The target is a CinA C-terminal domain-containing protein from Gammaproteobacteria: MPDLQLADEASRLVAYLRSADLSLITAESCTAGQISAELSAVAGSGKVMEGGFVVYSPAAKLALLGLDPNWLERFNLTSVEVAEAMARAALQRSPASAALAVTGLLGSEAKDGIPPGTVCFAWAFRLPAGLALFSRRERFHGDPARMRREATRWALRRLPEFHQRALRGERALRRPTERKPP

The starting design is a 72-residue, three-helix minibinder: SERIREIAKEALEEFEERYDELAEKNKDDDMSEEDIAEVALMIVALDLADKEGLDFDEAYELMEALYEEINK

Predicted starting complex, target first:
Amino acid sequence: MPDLQLADEASRLVAYLRSADLSLITAESCTAGQISAELSAVAGSGKVMEGGFVVYSPAAKLALLGLDPNWLERFNLTSVEVAEAMARAALQRSPASAALAVTGLLGSEAKDGIPPGTVCFAWAFRLPAGLALFSRRERFHGDPARMRREATRWALRRLPEFHQRALRGERALRRPTERKPP
Amino acid sequence: SERIREIAKEALEEFEERYDELAEKNKDDDMSEEDIAEVALMIVALDLADKEGLDFDEAYELMEALYEEINK
């Protein structure tokens, strides 16, 4: 059955992207293409969707997005730093003007001290003044399918907010301190 | 209550300005009036949240309620 809240968020985002003359590229790990799938179901999405990368494994992040292997050694796969790298790489490898990246831990057990349900997001925008990049770390609950839907909805909902902040001159938000130690 | 009404009035005025700007910008697009209104509501809700220290989701719900009220 369709998730009406998720369908509504996708519809709102497509309307926003059209009105703002944005084109969107995605880099999805834990959401496994659900962001692209939800957006593609909206009328008019073909005018704003550039494409997407589904980069579930670390090897795919390296091979398809060209991420620096040293970056994946320095930072947890579930980190704002990796999400930021994914968004930047997707934007750089496409003609899109906006990128949305999601990486997270949706299993039932903690990994490397990261609680299950932890998802990191990044939004990147190509502006005349340069790249604007935002990131967030959030925690979701429930079974993996529910967490994936909620993470997808949350990622869609925040993009217009961050784009408006970028237009107002913000280029980076203060980062969470969820880094691996050097 | 008096402050809430003032905030609502300012927010609706901002909505009307943003709506008119977006409608003109998108007049050659097949975007519906409802789509344009929804984008205007998102933008004004962000302004409202920043000005009043509100959560964006709460500000957006307030703007949707105000929009529905004036269109009855």

The site is largely helical. Target A15, Y16 and P160 offer nonpolar surface, bordered by basic residues including R12, R18, R157 and R168. The binder lays helix 2 across it, with further contacts from the preceding loop and the other helices. Every swap below is in the binder. All structures and binding effects are inferred by computation, and none has been measured.

The first mutant combines D30W and L46N. Loop residue D30 forms salt bridges with target R18 and K47, while L46 on helix 2 rests against target E161, Q164, R165 and R168. The mutant ranks far worse and cannot be docked reliably. Losing either the charge or the hydrophobic contact could be responsible.

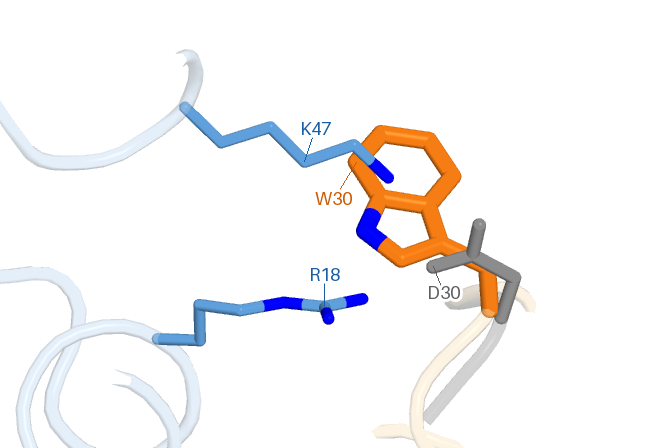
D30W overlaid on the parent's pose near target R18 and K47, with the old side chain gray, the new one orange and target residues blue. Throughout, dashed lines are the polar contacts of just the one model drawn; only those that persist from model to model count as bonds in the text.

Next come V39A and Y60L. V39 on helix 2 sits against target A15, Y16 and S19, and Y60 on helix 3 grazes target R12 and R157. The pair is predicted to impair binding. Although L60 contacts target R157, A39 hardly reaches its neighbours, suggesting that alanine leaves the patch underfilled.

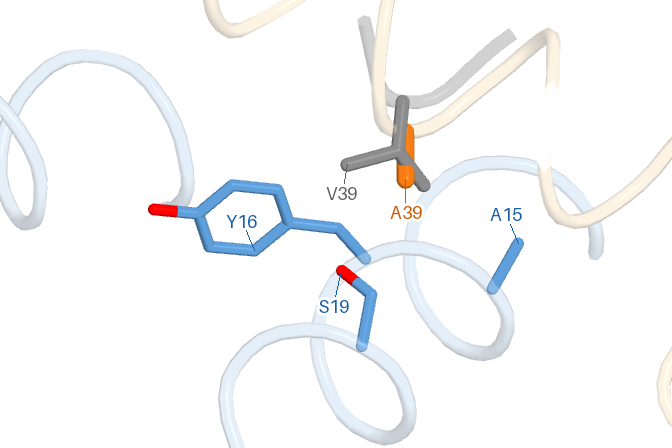
V39A beside target A15, Y16 and S19.

E33Q, D35E and L46F all alter helix 2. E33 has no stable partner, D35 touches target A15, and L46 lies along the target helix from E161 to R168. This mutant ranks better and becomes the parent for subsequent swaps. Q33 meets target P2, E35 adds a salt bridge to target R18, and F46 keeps leucine's partners. Binder F15 and Y19 also engage target M1 and P2. More buried surface may help, but no single swap can take the credit.

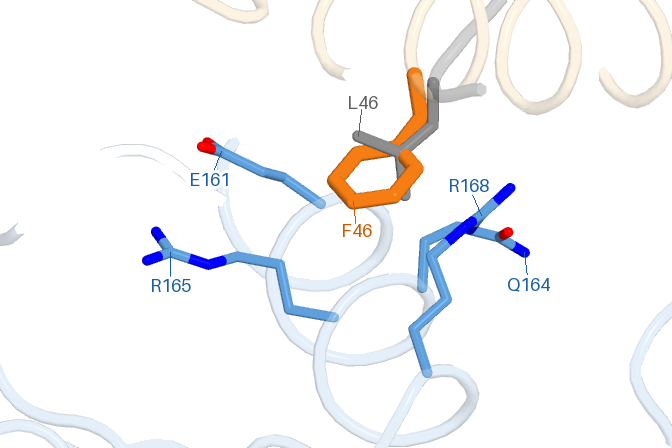
L46F beside target E161, Q164, R165 and R168.

N26H and E35I follow. N26 on helix 1 only brushes target R18 and S19, while E35 contacts target A15 and R18. The result is superior by the score, and both swaps are kept. H26 hydrogen-bonds to target S19, including its backbone. I35 gives up the salt bridge but stays on target A15, whose methyl group plausibly prefers a hydrocarbon neighbour.

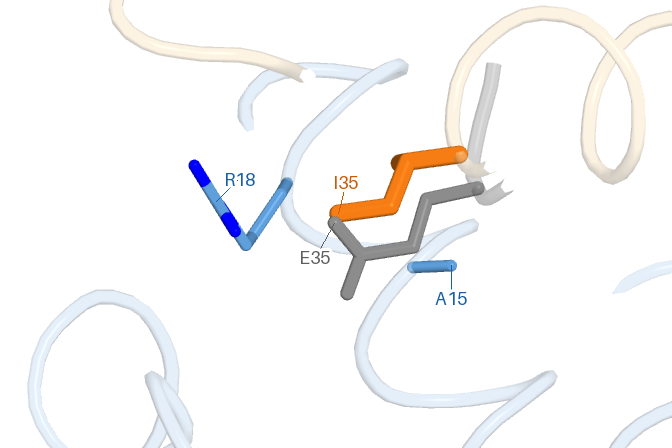
E35I beside target A15 and R18.

Y19M, Q33Y and I35Y change three contacts: Y19 on helix 1 with target M1 and P2, Q33 with target P2, and I35 with target A15. Predicted binding is much weaker. The binder shifts, M19 and Y33 find no lasting partners, and Y35 spreads over target S11 and A15. A lost hold on the target's N-terminus or excess bulk at 35 could explain it.

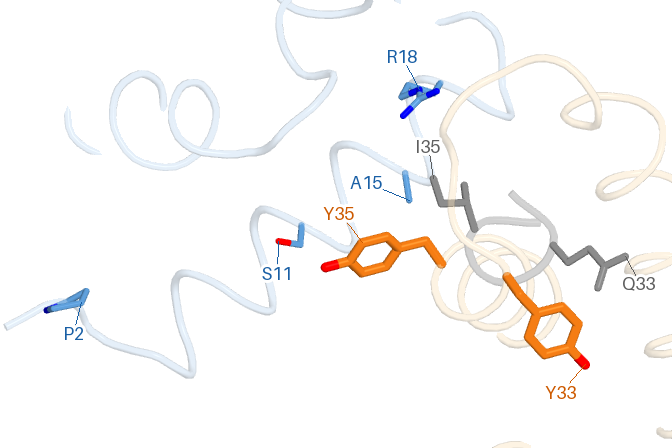
I35Y and Q33Y near target P2, S11, A15 and R18.

Another mutant pairs M42Q with F56Y. M42 on helix 2 nestles among target R12, Y16 and P160, and F56 on helix 3 lies against target R157, R158 and E161. It ranks far worse. Q42 hydrogen-bonds to the backbone of target R12 but leaves P160, and Y56 makes only glancing contact. Both swaps add polarity where nonpolar packing seems preferred.

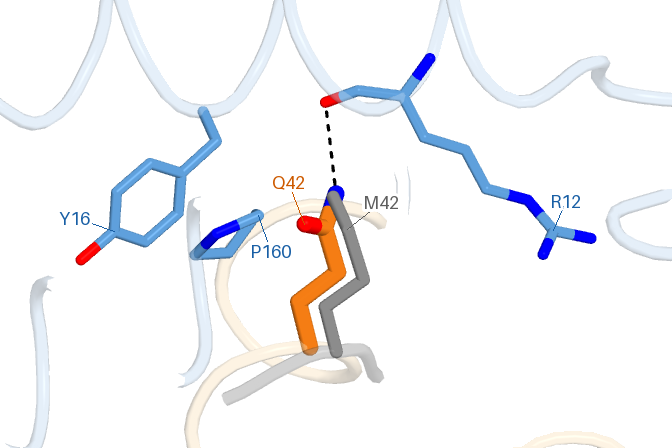
M42Q among target R12, Y16 and P160.

E38Q acts alone on helix 2, where E38 leans on target R12 and hydrogen-bonds to the backbone of target A7. The swap is predicted to improve binding and joins the parent. Q38 lies against target L4 and A7 and bonds to the backbone of both Q5 and A7. An amide can donate as well as accept hydrogen bonds, which probably suits this target loop.

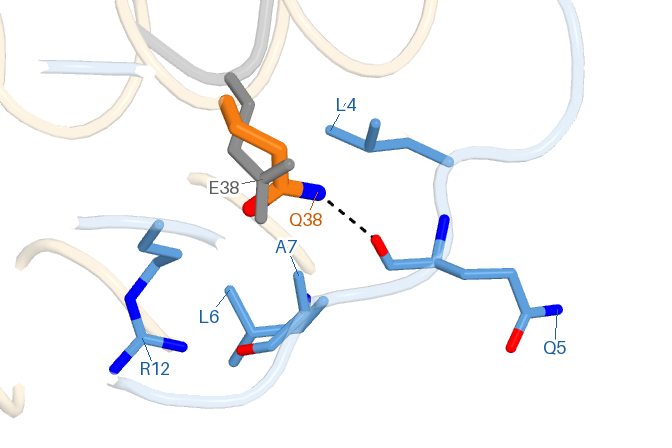
E38Q beside target L4, Q5, L6, A7 and R12.

I35E and F56Y replace the isoleucine on target A15 and the phenylalanine on target R157, R158 and E161. The combination is far inferior by the score. E35 regains the bridge to target R18, but Y56 retains only target E161, and binder Q38 loses target A7. The added charge pairing apparently cannot offset these losses.

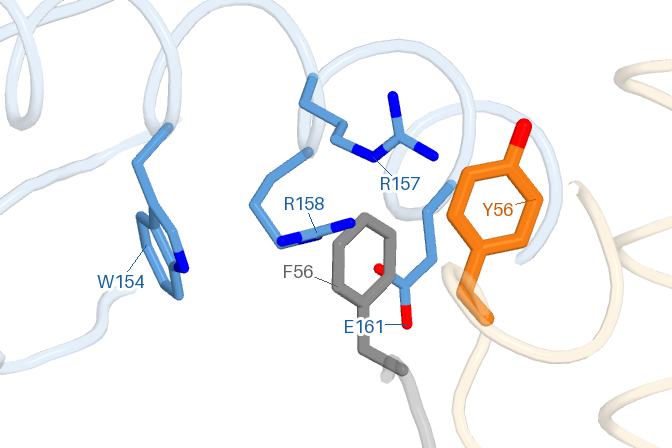
F56Y near target W154, R157, R158 and E161.

M63V changes a helix 3 residue that only skims target L6 and R12. It ranks far worse. V63 has no steady contact, the pose moves, and binder F15 and Y19 release target M1. Methionine may support the binder's own fold better than short, branched valine, a poorer helix former.

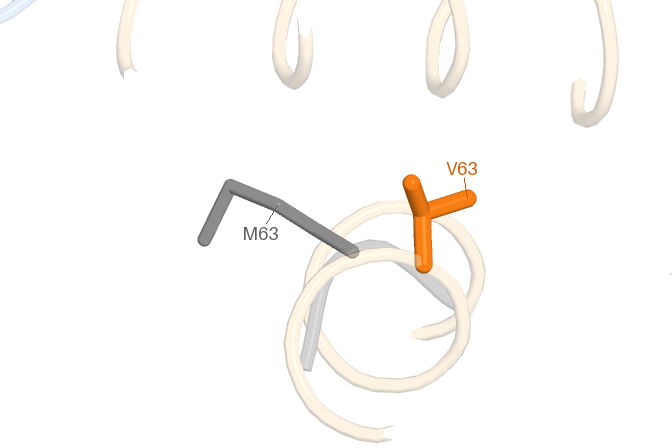
M63V with the old binder overlaid on the new pose and no target residue close enough to draw.

I35E, M42Q and F56Y together alter the contacts centred on target A15, Y16 and R157, respectively. The mutant is predicted to bind more weakly. E35 pairs with target R18, Q42 loses target Y16, and Y56 loses target R157. Poorer packing is a likely cause, though the contacts do not explain why the penalty is milder than without M42Q.

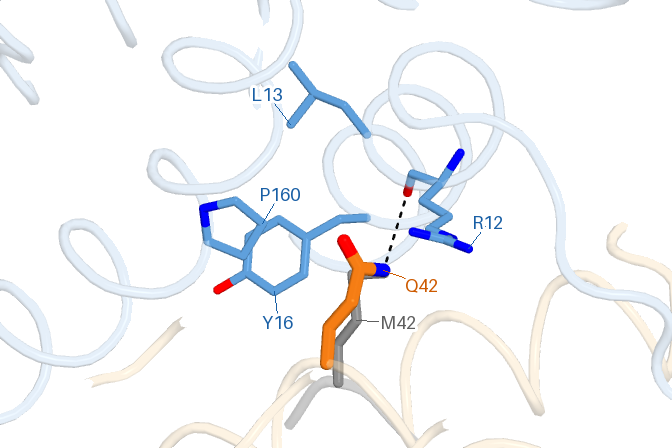
M42Q among target R12, L13, Y16 and P160.

H26L, M31T and A37Y come next. H26 and loop residue M31 both touch target S19, while A37 on helix 2 grazes target L4. This mutant ranks far worse. In a shifted pose, L26 moves to target R18, T31 scarcely reaches target A15, and Y37 has no stable partner. Losing both original contacts with target S19 may contribute.

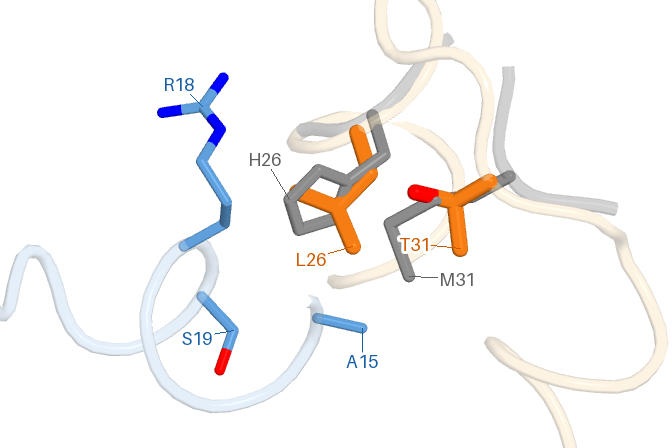
H26L and M31T near target A15, R18 and S19, with the old binder overlaid on the new pose.

F56Y now appears by itself, adding a hydroxyl to the ring that covers target R157, R158 and E161. It is predicted to impair binding severely. Y56 keeps all three partners, so the contacts offer no explanation. One possibility is the cost of stripping water from the hydroxyl.

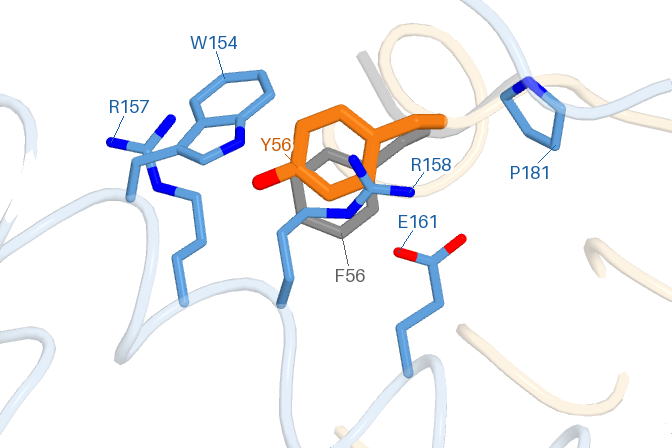
F56Y near target W154, R157, R158, E161 and P181.

H26N, Q33A and Q38A shrink three side chains. H26 touches target S19, Q33 brushes target P2, and Q38 bonds to the target backbone at Q5 and A7. The mutant is far inferior by the score, and its placement is uncertain. Alanine cannot make glutamine's hydrogen bonds, a plausible cause that is not isolated here.

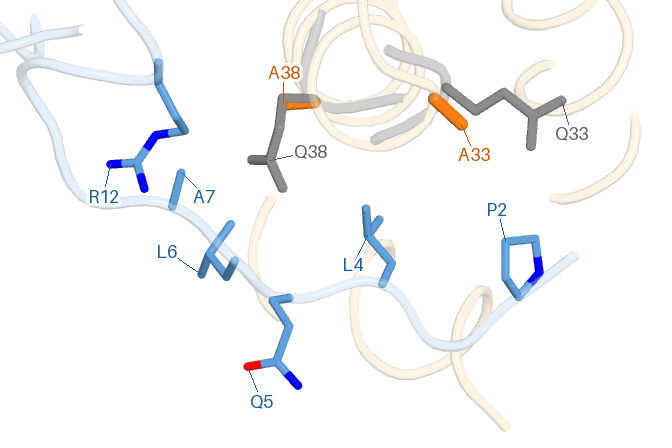
Q38A and Q33A overlaid on the parent's pose near target P2, L4, Q5, L6, A7 and R12.

E34W and Y60W introduce two tryptophans. E34 on helix 2 lightly touches target L4, while Y60 now hydrogen-bonds to target R12 and rests on target R157. The pair ranks far worse. W34 reaches target A7, and W60 contacts both arginines without the hydrogen bond. Larger rings may be a poor exchange for that bond.

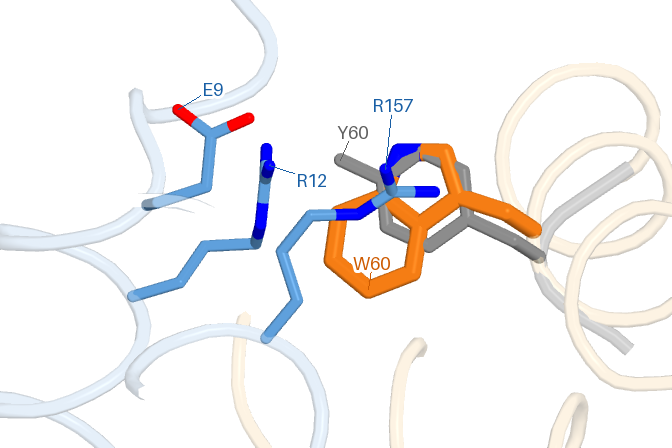
Y60W near target E9, R12 and R157.

I35E alone returns glutamate to the position facing target A15. The mutant is predicted to bind much more weakly. E35 still touches that alanine but forms no salt bridge, and the binder loses contacts with target M1 and A7. This supports a preference for an aliphatic side chain at 35.

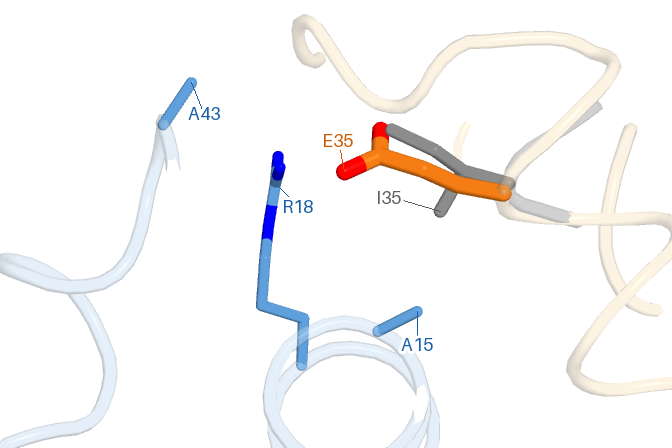
I35E near target A15, R18 and A43.

M31D, I35D and F46L replace the methionine on target S19, the isoleucine on target A15 and the phenylalanine now on target P160 and E161. The mutant ranks far worse, with no dependable pose. Two new charges at packing positions are probably costly, although the missing ring may also matter.

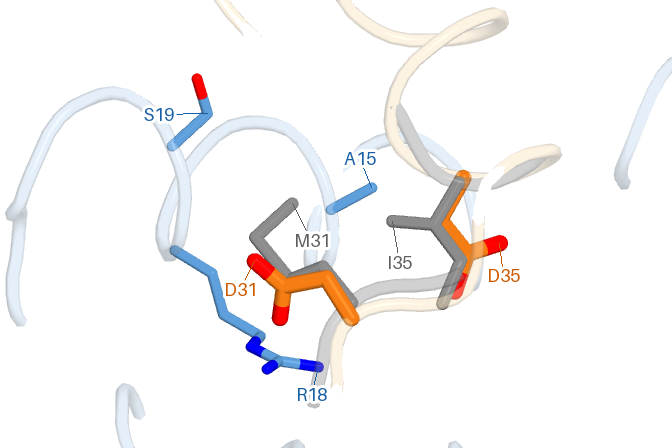
M31D and I35D overlaid on the parent's pose near target A15, R18 and S19.

L22K, M42S and Y67L change one residue per helix. L22 grazes target S19, M42 contacts target R12, Y16 and P160, and Y67 covers target L4, Q5 and L6. The result is far inferior by the score and cannot be placed reliably. Smaller side chains at 42 and 67 may leave gaps, and lysine may disturb the binder's fold.

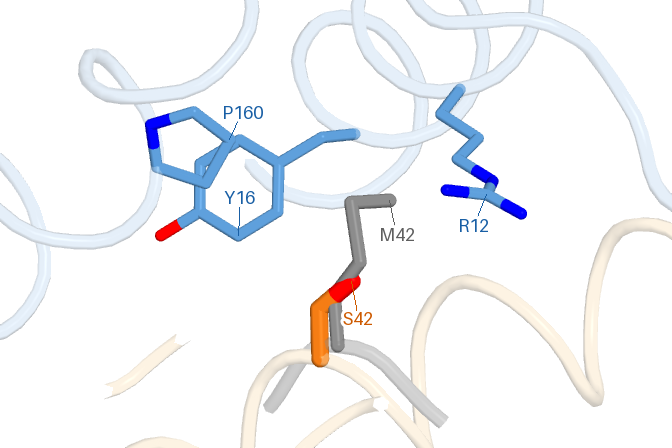
M42S near target R12, Y16 and P160.

The best design is the parent produced by E38Q. It carries N26H, E33Q, D35I, E38Q and L46F, ranks far better than the start, and has a confidently predicted interface: SERIREIAKEALEEFEERYDELAEKHKDDDMSQEIIAQVALMIVAFDLADKEGLDFDEAYELMEALYEEINK

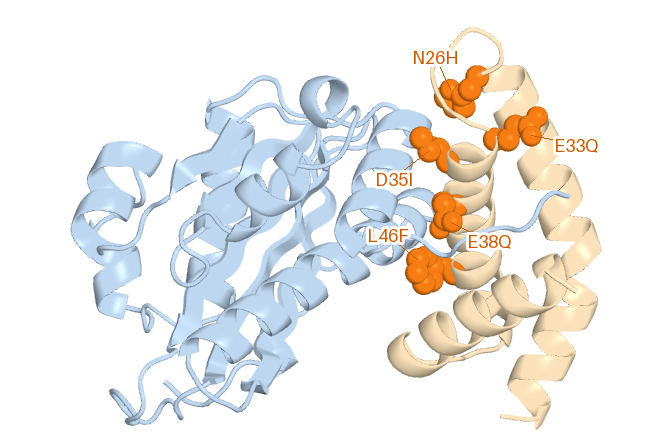
The final complex, with the target pale blue, the binder pale orange and side chains that differ from the start as orange spheres.

Against this target, the predictions favor a hydrophobic face on helix 2: I35 and V39 over target A15, M42 and I43 against target Y16, and F46 beside target P160 and E161. They favor an amide at 38 for the backbone of the target's N-terminal loop, with binder F15, Y19, Y67, I70 and N71 covering that segment. Around this core, H26 and M31 meet target S19, Y60 bonds to target R12, D30 pairs with target R18, and D47 and D50 pair with target R168.

Single swaps give the firmest guidance: the predictions favor isoleucine over glutamate at 35, glutamine over glutamate at 38, phenylalanine over tyrosine at 56, and methionine over valine at 63. Combined swaps suggest, less certainly, avoiding smaller or more polar side chains at 31, 39, 42 and 46.